The target is a DUF2795 domain-containing protein from Streptomyces: MGKINNPIELQKALGGVDYPADRDTLVENAKKKGAKEEVVKELSALKKDRFDGPDDVSRAVFGKGG

The starting antibody Fv, with VH and VL each numbered sequentially, is: VH: QVQLVQSGAEMKKPGASVKVSCKASGYTLTHSVIHWVRQAPGQGLEWMGWIMIHIDKANYAQKFQDWVTMTRDTSINTAYMELRLRSDDTAVYYCARLDLGTPENYLGDWGQGTLVTVSS VL: DIQMTQSPSFLSASVGDRVTITCRASQGIDDDLAWYQQKPGKAPKLLIYAASSLLRGVPSRFGGSGSGTEFTLTISSLQPEDFATYYCQQYYSLPLTFGPGTKVEIK

Predicted complex (target, then binder):
Amino acid sequence: MGKINNPIELQKALGGVDYPADRDTLVENAKKKGAKEEVVKELSALKKDRFDGPDDVSRAVFGKGG
Amino acid sequence: QVQLVQSGAEMKKPGASVKVSCKASGYTLTHSVIHWVRQAPGQGLEWMGWIMIHIDKANYAQKFQDWVTMTRDTSINTAYMELRLRSDDTAVYYCARLDLGTPENYLGDWGQGTLVTVSS
Amino acid sequence: DIQMTQSPSFLSASVGDRVTITCRASQGIDDDLAWYQQKPGKAPKLLIYAASSLLRGVPSRFGGSGSGTEFTLTISSLQPEDFATYYCQQYYSLPLTFGPGTKVEIK
């Protein structure tokens, strides 16, 4: 399964995001930053649609249930 | 003014464990991912794993999977690395910080290192 | 695992010299490459990330280039304080791996 396990890839994808942000904003920023396809795919698949900061995003991506 | 301050040198025997602390000042660790890296005397650098502080989740290098535990205590702004020691684990152990909200600061903040000496 | 190599292992140069250190990855890592300087008894100090991006506060005599599998660190005019060991490190995939280091000695 193509889950990302490298926090540095997420850091690259989230650079420059203004929070709060919705999922589409994160996906567009990741593409702009040249994030790997698997990172863009992971962000696109998030169920949550509102993020108050990088911690919210990282919880959604790396959290225990994921 | 951001600093990572590690606990002092330790001398241990094979079979014992060591718990190295890494305390942040000037910011809260909560938003950080702490990486642990070691360096044997006269040798290069070896990555051990990371802990994402706010969710208390660690990811260990396969080599260390059964030997290391990474934890944290956010109430005292401190991360920990505990290692069950073997004779070849003599090294300086470093903590290094990644902040997900700071795009230009990959592993830019390092603790001063903790020498752990393992001798019989 | 991605293996990193460096050349040369050791380098002796005079103040003012241009120094070039090469780092190679065993597979493509895009530009996910960092360079560190380490002086004896000190923690590594990040100089460059993303192969070529100089960290704020690092002297402009340091520069990085490369992508894919081959990368270079250049010091355009070596200074006495640049006596150190230099490590490259890939962060393309886990485990994070470092090159074996290049020790730079001042003649």
């Amino acid at each position: 399964m193509g889950k990302i396990n490298n926090p540095i890839e997420l850091q690259k994808a989230l650079g420059g995001v203004d929070y709060p942000a919705d999922r589409d904003t994160l996906v567009e920023n990741a593409k702009k930053k040249g994030a790997k396809e698997e990172v863009v795919k992971e962000l696109s698949a998030l169920k949550k649609d509102r993020f108050d900061g990088p911690d919210d995003v990282s919880r959604a991506v790396f959290g225990k249930g994921g | 003014q951001v600093q990572l301050v590690q606990s002092g040198a330790e001398m241990k025997k094979p079979g014992a464990s060591v718990k190295v602390s890494c305390k942040a000042s000037g910011y809260t660790l909560t938003h950080s991912v702490i990486h642990w890296v070691r360096q044997a005397p006269g040798q290069g650098l070896e990555w051990m794993g990371w802990i994402m502080i706010h969710i208390d989740k660690a990811n260990y290098a396969q080599k260390f999977q059964d030997w290391v535990t990474m934890t944290r205590d956010t109430s005292i702004n401190t991360a920990y690395m505990e290692l069950r020691l073997r004779s070849d684990d003599t090294a300086v152990y470093y903590c290094a910080r990644l902040d997900l909200g700071t795009p230009e600061n990959y592993l830019g903040d390092w603790g001063q290192g903790t020498l752990v000496t393992v001798s019989s | 695992d991605i293996q990193m190599t460096q050349s040369p292992s050791f380098l002796s140069a005079s103040v003012g010299d241009r120094v070039t250190i090469t780092c190679r990855a065993s597979q493509g890592i895009d530009d996910d490459l960092a360079w560190y300087q380490q002086k004896p008894g000190k923690a590594p100090k990040l100089l460059i990330y993303a192969a070529s991006s100089l960290l704020r506060g690092v002297p402009s005599r340091f520069g990085g280039s490369g992508s894919g599998t081959e990368f270079t660190l250049t010091i355009s005019s070596l200074q006495p304080e640049d006596f150190a060991t230099y490590y490259c490190q890939q962060y393309y995939s886990l485990p994070l791996t470092f090159g074996p280091g290049t020790k730079v000695e001042i003649k």

All structures and binding outcomes described here come from computation, and none has been measured.

The first mutant carries VL L94D, in CDR-L3, where the leucine rests against target Asn5 and Asn6. In the prediction, the change seems to hurt badly. The mutant cannot be placed reliably on the target, so its contacts are unknown. A plausible cost is that aspartate offers less nonpolar surface and must shed water to bring its charge against this loop. The starting design remains the incumbent.

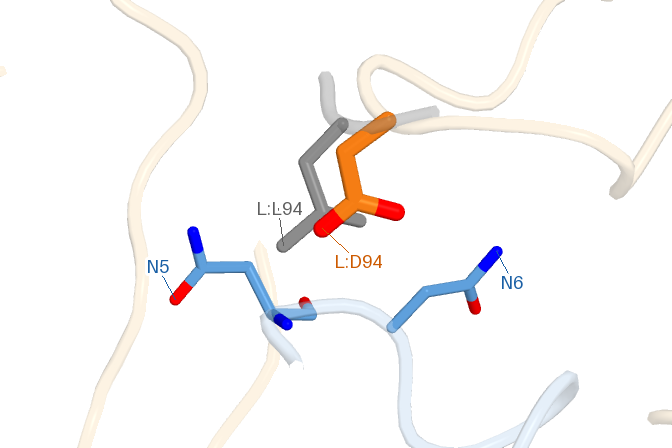
VL L94D beside target Asn5 and Asn6, with the old side chain in gray, the new one in orange and target residues in blue. These views use one predicted model apiece and draw its polar contacts as dashes; a bond that most other predictions lack is treated as absent in the text.

VH L98R alters a CDR-H3 leucine that lies against the helical target residues Pro7, Ile8 and Gln11. Judged against the incumbent, it confers greatly diminished predicted binding and is discarded. No dependable model of the complex emerges. Arginine is probably too long for this site, or its charge too costly to bury beside proline and isoleucine.

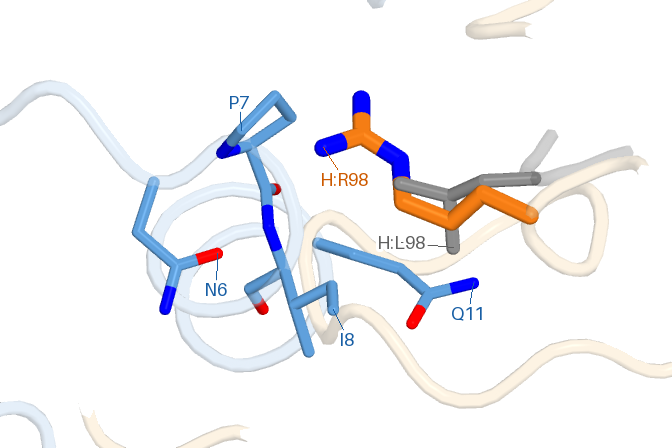
VH L98R, superimposed on the incumbent's pose, with target Asn6, Pro7, Ile8 and Gln11.

Further along CDR-H3, VH T102S removes a methyl group from a residue whose backbone hydrogen-bonds to target Gln11. The short version: likely better binding, and the mutant becomes the incumbent. Serine makes the same backbone bond, so the contacts do not explain the gain. Losing the branch may let the loop settle more easily.

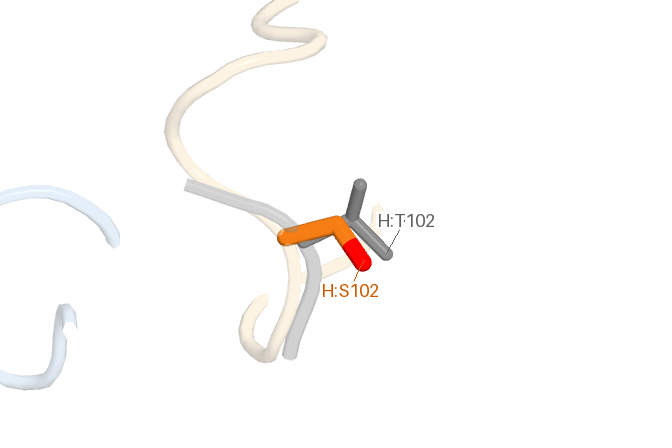
VH T102S, with no target residue near enough to be drawn.

VH M52V/Y106E changes two loops at once. In CDR-H2, Met52 spans target Pro7, Ser58 and Phe62, while Tyr106 of CDR-H3 meets target Ile8. The pair seems to hurt modelled binding severely and is dropped. Valine reaches only Phe62, and glutamate merely grazes target Gln11. VH Asp99 loses its backbone bond to Gln11, and VH His54 trades a hydrogen bond to target Arg59 for one to the backbone of target Asp55. Thinner hydrophobic packing is a likely cause, though neither mutation can be blamed alone.

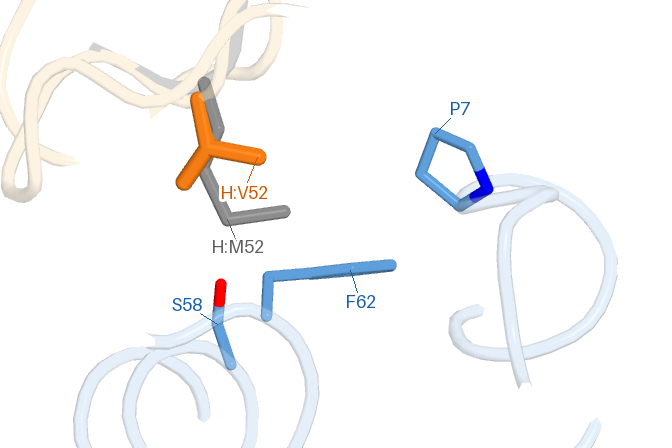
VH M52V with target Pro7, Ser58 and Phe62.

VH M52I/VL L94G again replaces the methionine over target Pro7, Ser58 and Phe62, together with the leucine beside target Asn5 and Asn6. Relative to the incumbent, the combination is predicted to bind far more weakly and is set aside. It yields no trustworthy pose. Glycine removes a side chain and loosens the backbone, while isoleucine is shorter and stiffer than methionine; either or both could be responsible.

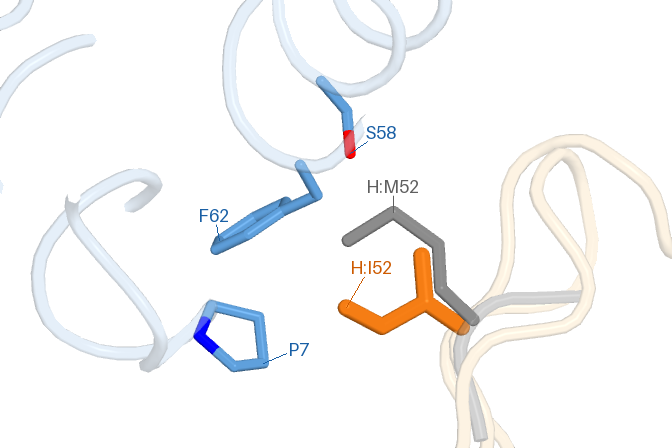
VH M52I with target Pro7, Ser58 and Phe62.

VH P103D puts an acid in place of the CDR-H3 proline that contacts target Gly15. In brief, binding is likely unchanged, and the incumbent stands. Aspartate keeps the Gly15 contact and forms a salt bridge with target Lys33. Elsewhere, VH His54 gains a bond to the backbone of target Asp55, and VL Asp32 comes near the like charge of target Glu9. These effects may cancel, and a salt bridge exposed to water is often worth little anyway.

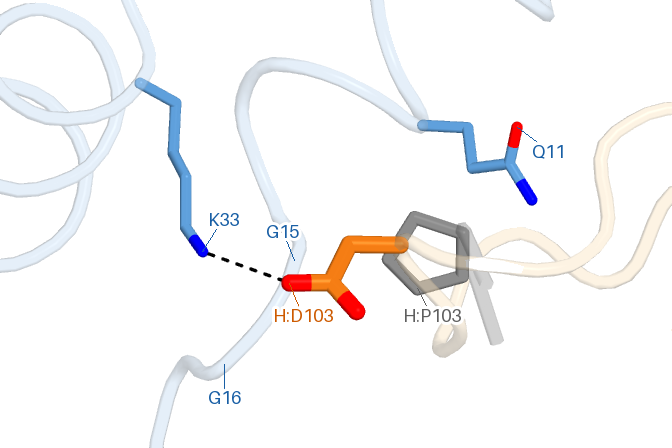
VH P103D with target Gln11, Gly15, Gly16 and Lys33.

VL Y92E concerns a CDR-L3 tyrosine that leans on target Lys36 and hydrogen-bonds to it through the antibody backbone. The change seems to hurt predicted binding and is not kept. Glutamate preserves both interactions and adds a salt bridge to the lysine, so the contacts alone would suggest a gain. Perhaps the ion pair fails to repay the loss of a broad aromatic face against the lysine's hydrocarbon stem.

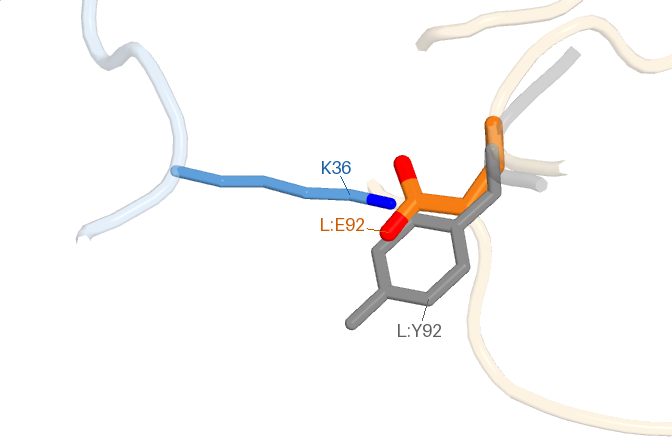
VL Y92E beside target Lys36.

VL Y92W exchanges the same tyrosine, on target Lys36, for a larger aromatic residue. Judged against the incumbent, it confers no appreciable change in computed binding, and tyrosine stays. Tryptophan retains the packing and the backbone bond. Taken with the glutamate result, this suggests that the site values a ring but has no use for extra ring area.

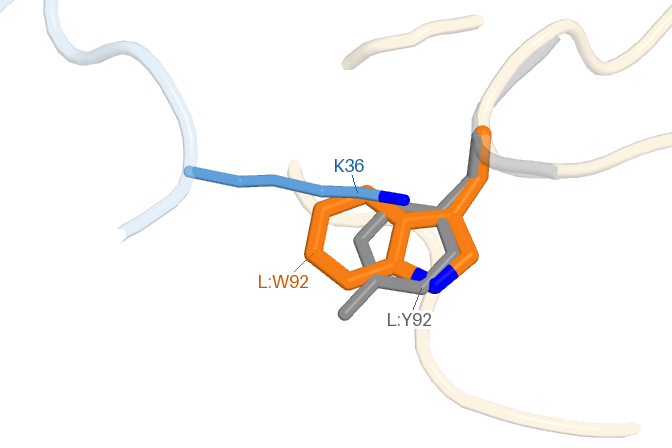
VL Y92W beside target Lys36.

VL Y91T shrinks the neighboring tyrosine, whose side chain touches target Ile8 and whose backbone bonds to target Asn6. The verdict is likely better binding, and the mutation joins VH T102S in the incumbent. Threonine keeps both interactions while the surroundings shift. VH Asn105 now meets target Gln11 and Lys12, VH Leu100 leaves target Pro7, and VH Tyr106 leaves Ile8. VH His54 also switches a hydrogen bond from target Arg59 to the backbone of target Asp55. The smaller residue may give CDR-H3 room to seat differently.

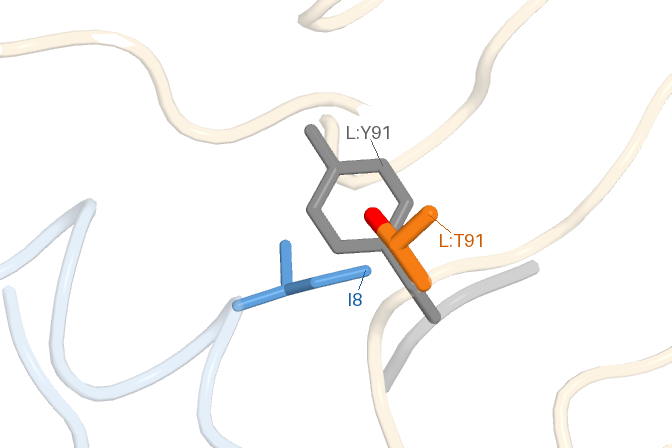
VL Y91T beside target Ile8.

VH V33Y enlarges a CDR-H1 valine that sits against target Pro7. The change seems to do great harm to modelled binding and is rejected. Tyrosine still touches Pro7 and adds a hydrogen bond to target Ser58. However, VH Trp50 loses both its bond to the backbone of target Asn5 and its contact with target Phe62, and VH Met52 parts from Ser58. The ring apparently crowds its CDR-H2 neighbors, at a cost greater than the new bond repays.

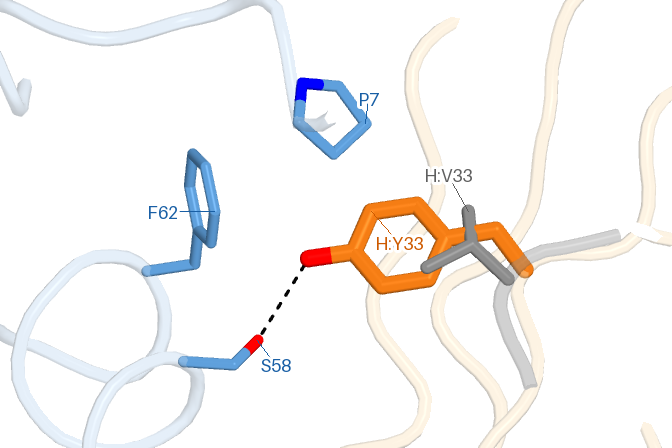
VH V33Y with target Pro7, Ser58 and Phe62.

VH K57D/VL T91I reverses the charge of a CDR-H2 lysine bonded to the backbone of target Phe62, and replaces the threonine that engages target Asn6 and Ile8. Compared with the incumbent, the pair confers much poorer predicted binding and goes no further. The bound arrangement is too uncertain to interpret. Aspartate cannot donate a hydrogen bond to a carbonyl as lysine can, and isoleucine may fit less well than threonine, but their effects cannot be separated.

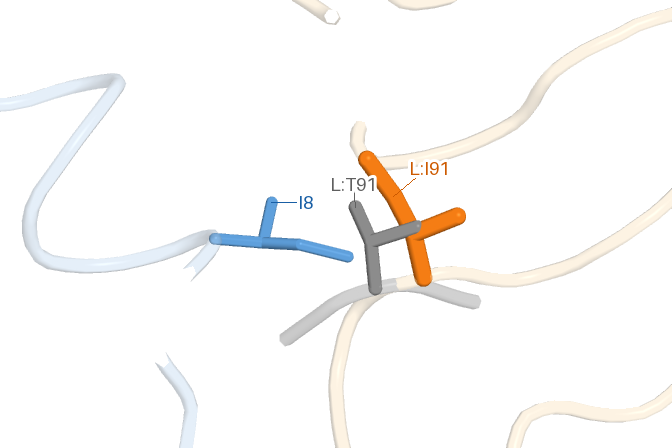
VL T91I beside target Ile8.

VL L94V shortens the leucine lying against target Asn5 and Asn6. The short version: likely no change in binding, so leucine is retained. Valine touches both asparagines, VH Trp50 gains packing against Asn5, and VL Asp32 approaches the like charge of target Glu9. A somewhat smaller aliphatic group appears sufficient here.

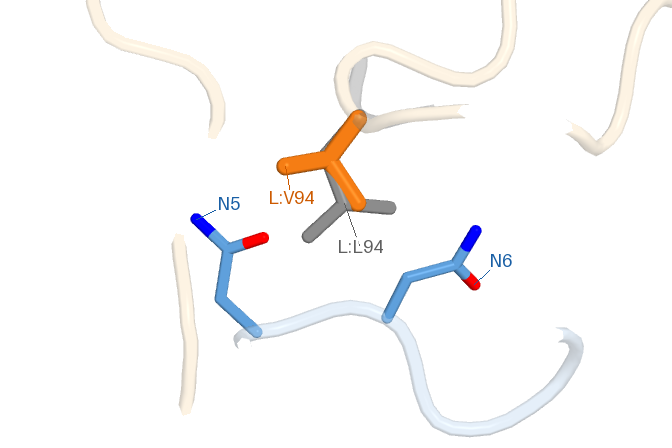
VL L94V with target Asn5 and Asn6.

VL L94R places a long, positive side chain where that leucine meets target Asn5 and Asn6. In the model, the change seems to hurt greatly, and the incumbent is unaltered. No reliable pose is found. Since aspartate also fares badly and valine is tolerated, this position probably needs a compact, uncharged side chain.

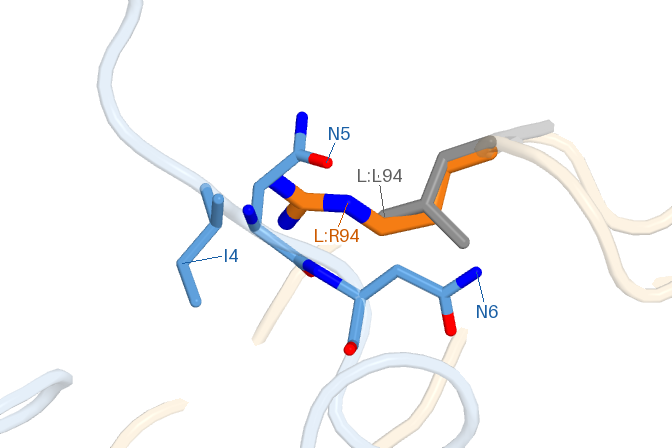
VL L94R, superimposed on the incumbent's pose, with target Ile4, Asn5 and Asn6.

VH L98Q/P103D makes two CDR-H3 positions polar. Leu98 contacts target Pro7, Ile8 and Gln11, while Pro103 by now only brushes target Gln11, Gly15 and Gly16. Judged against the incumbent, the pair confers improved predicted binding, and both mutations are carried forward. Glutamine keeps the packing on Pro7 and Ile8 and hydrogen-bonds to the Pro7 backbone and to Gln11. Aspartate bonds to the Gly16 backbone. VH His35 and Asn105 close in on Ile8, although VH Met52 loses touch with Pro7.

A neutral amide may satisfy polar groups in a space that does not tolerate arginine. The earlier neutral result for VH P103D points toward the glutamine, but that test preceded VL Y91T and the aspartate had different partners, so the credit belongs to the pair.

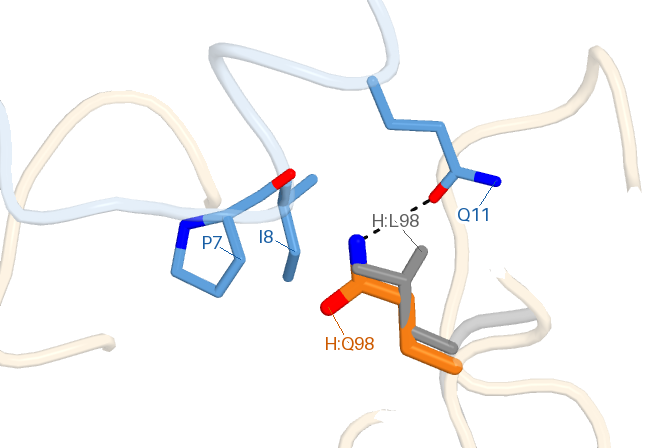
VH L98Q with target Pro7, Ile8 and Gln11.

VH H54L/VL L94Y replaces a CDR-H2 histidine that lies against target Asp55 and Arg59 and hydrogen-bonds to target Ser58 and the Asp55 backbone, along with the leucine on target Asn5 and Asn6. In short, binding is likely far worse, and neither mutation is kept. VH Leu54 preserves the packing but makes neither hydrogen bond. VL Tyr94 touches only Asn5, and VH Asn105 loses contact with target Ile8. Lost polar bonds and an ill-fitting ring may both contribute.

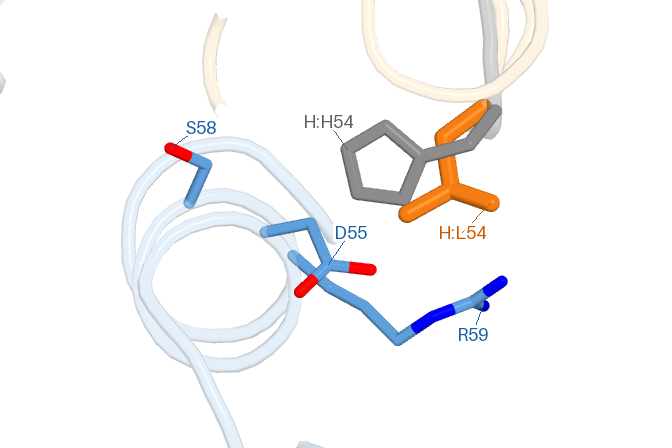
VH H54L with target Asp55, Ser58 and Arg59.

The best design overall carries VH L98Q/T102S/P103D and VL Y91T. Its interface is modelled with confidence, and it is predicted to bind far better than the starting Fv: VH: QVQLVQSGAEMKKPGASVKVSCKASGYTLTHSVIHWVRQAPGQGLEWMGWIMIHIDKANYAQKFQDWVTMTRDTSINTAYMELRLRSDDTAVYYCARQDLGSDENYLGDWGQGTLVTVSS VL: DIQMTQSPSFLSASVGDRVTITCRASQGIDDDLAWYQQKPGKAPKLLIYAASSLLRGVPSRFGGSGSGTEFTLTISSLQPEDFATYYCQQTYSLPLTFGPGTKVEIK

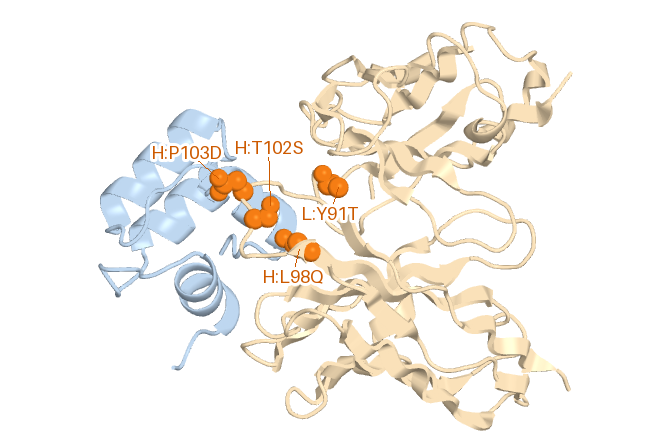
The whole final complex, with the target in pale blue, the antibody in pale orange and side chains that differ from the start as orange spheres.

The predictions favor a binder that fits closely around target Pro7, Ile8 and Gln11 with side chains of modest size: valine at VH 33, threonine at VL 91, leucine at VL 96, and glutamine at VH 98 in company with aspartate at VH 103. Serine is preferred to threonine at VH 102, in the stretch of CDR-H3 whose backbone holds target Gln11. Against the target surface from Asp55 to Phe62, the favored design retains the packing of VH Trp50, Met52 and Ile55 and the hydrogen bonds of VH His31, His54 and Lys57, though none of these is tested singly. On the VL side, the predictions favor an aromatic residue at 92 against target Lys36 and leucine or valine at 94 against target Asn5 and Asn6, while the untested VL Asp31 and Asp32 pair with target Lys12.

They disfavor charge of either sign at VL 94, arginine at VH 98, tyrosine at VH 33 and glutamate at VL 92. On this target, a new hydrogen bond or salt bridge appears worthwhile only when the close fit around it survives.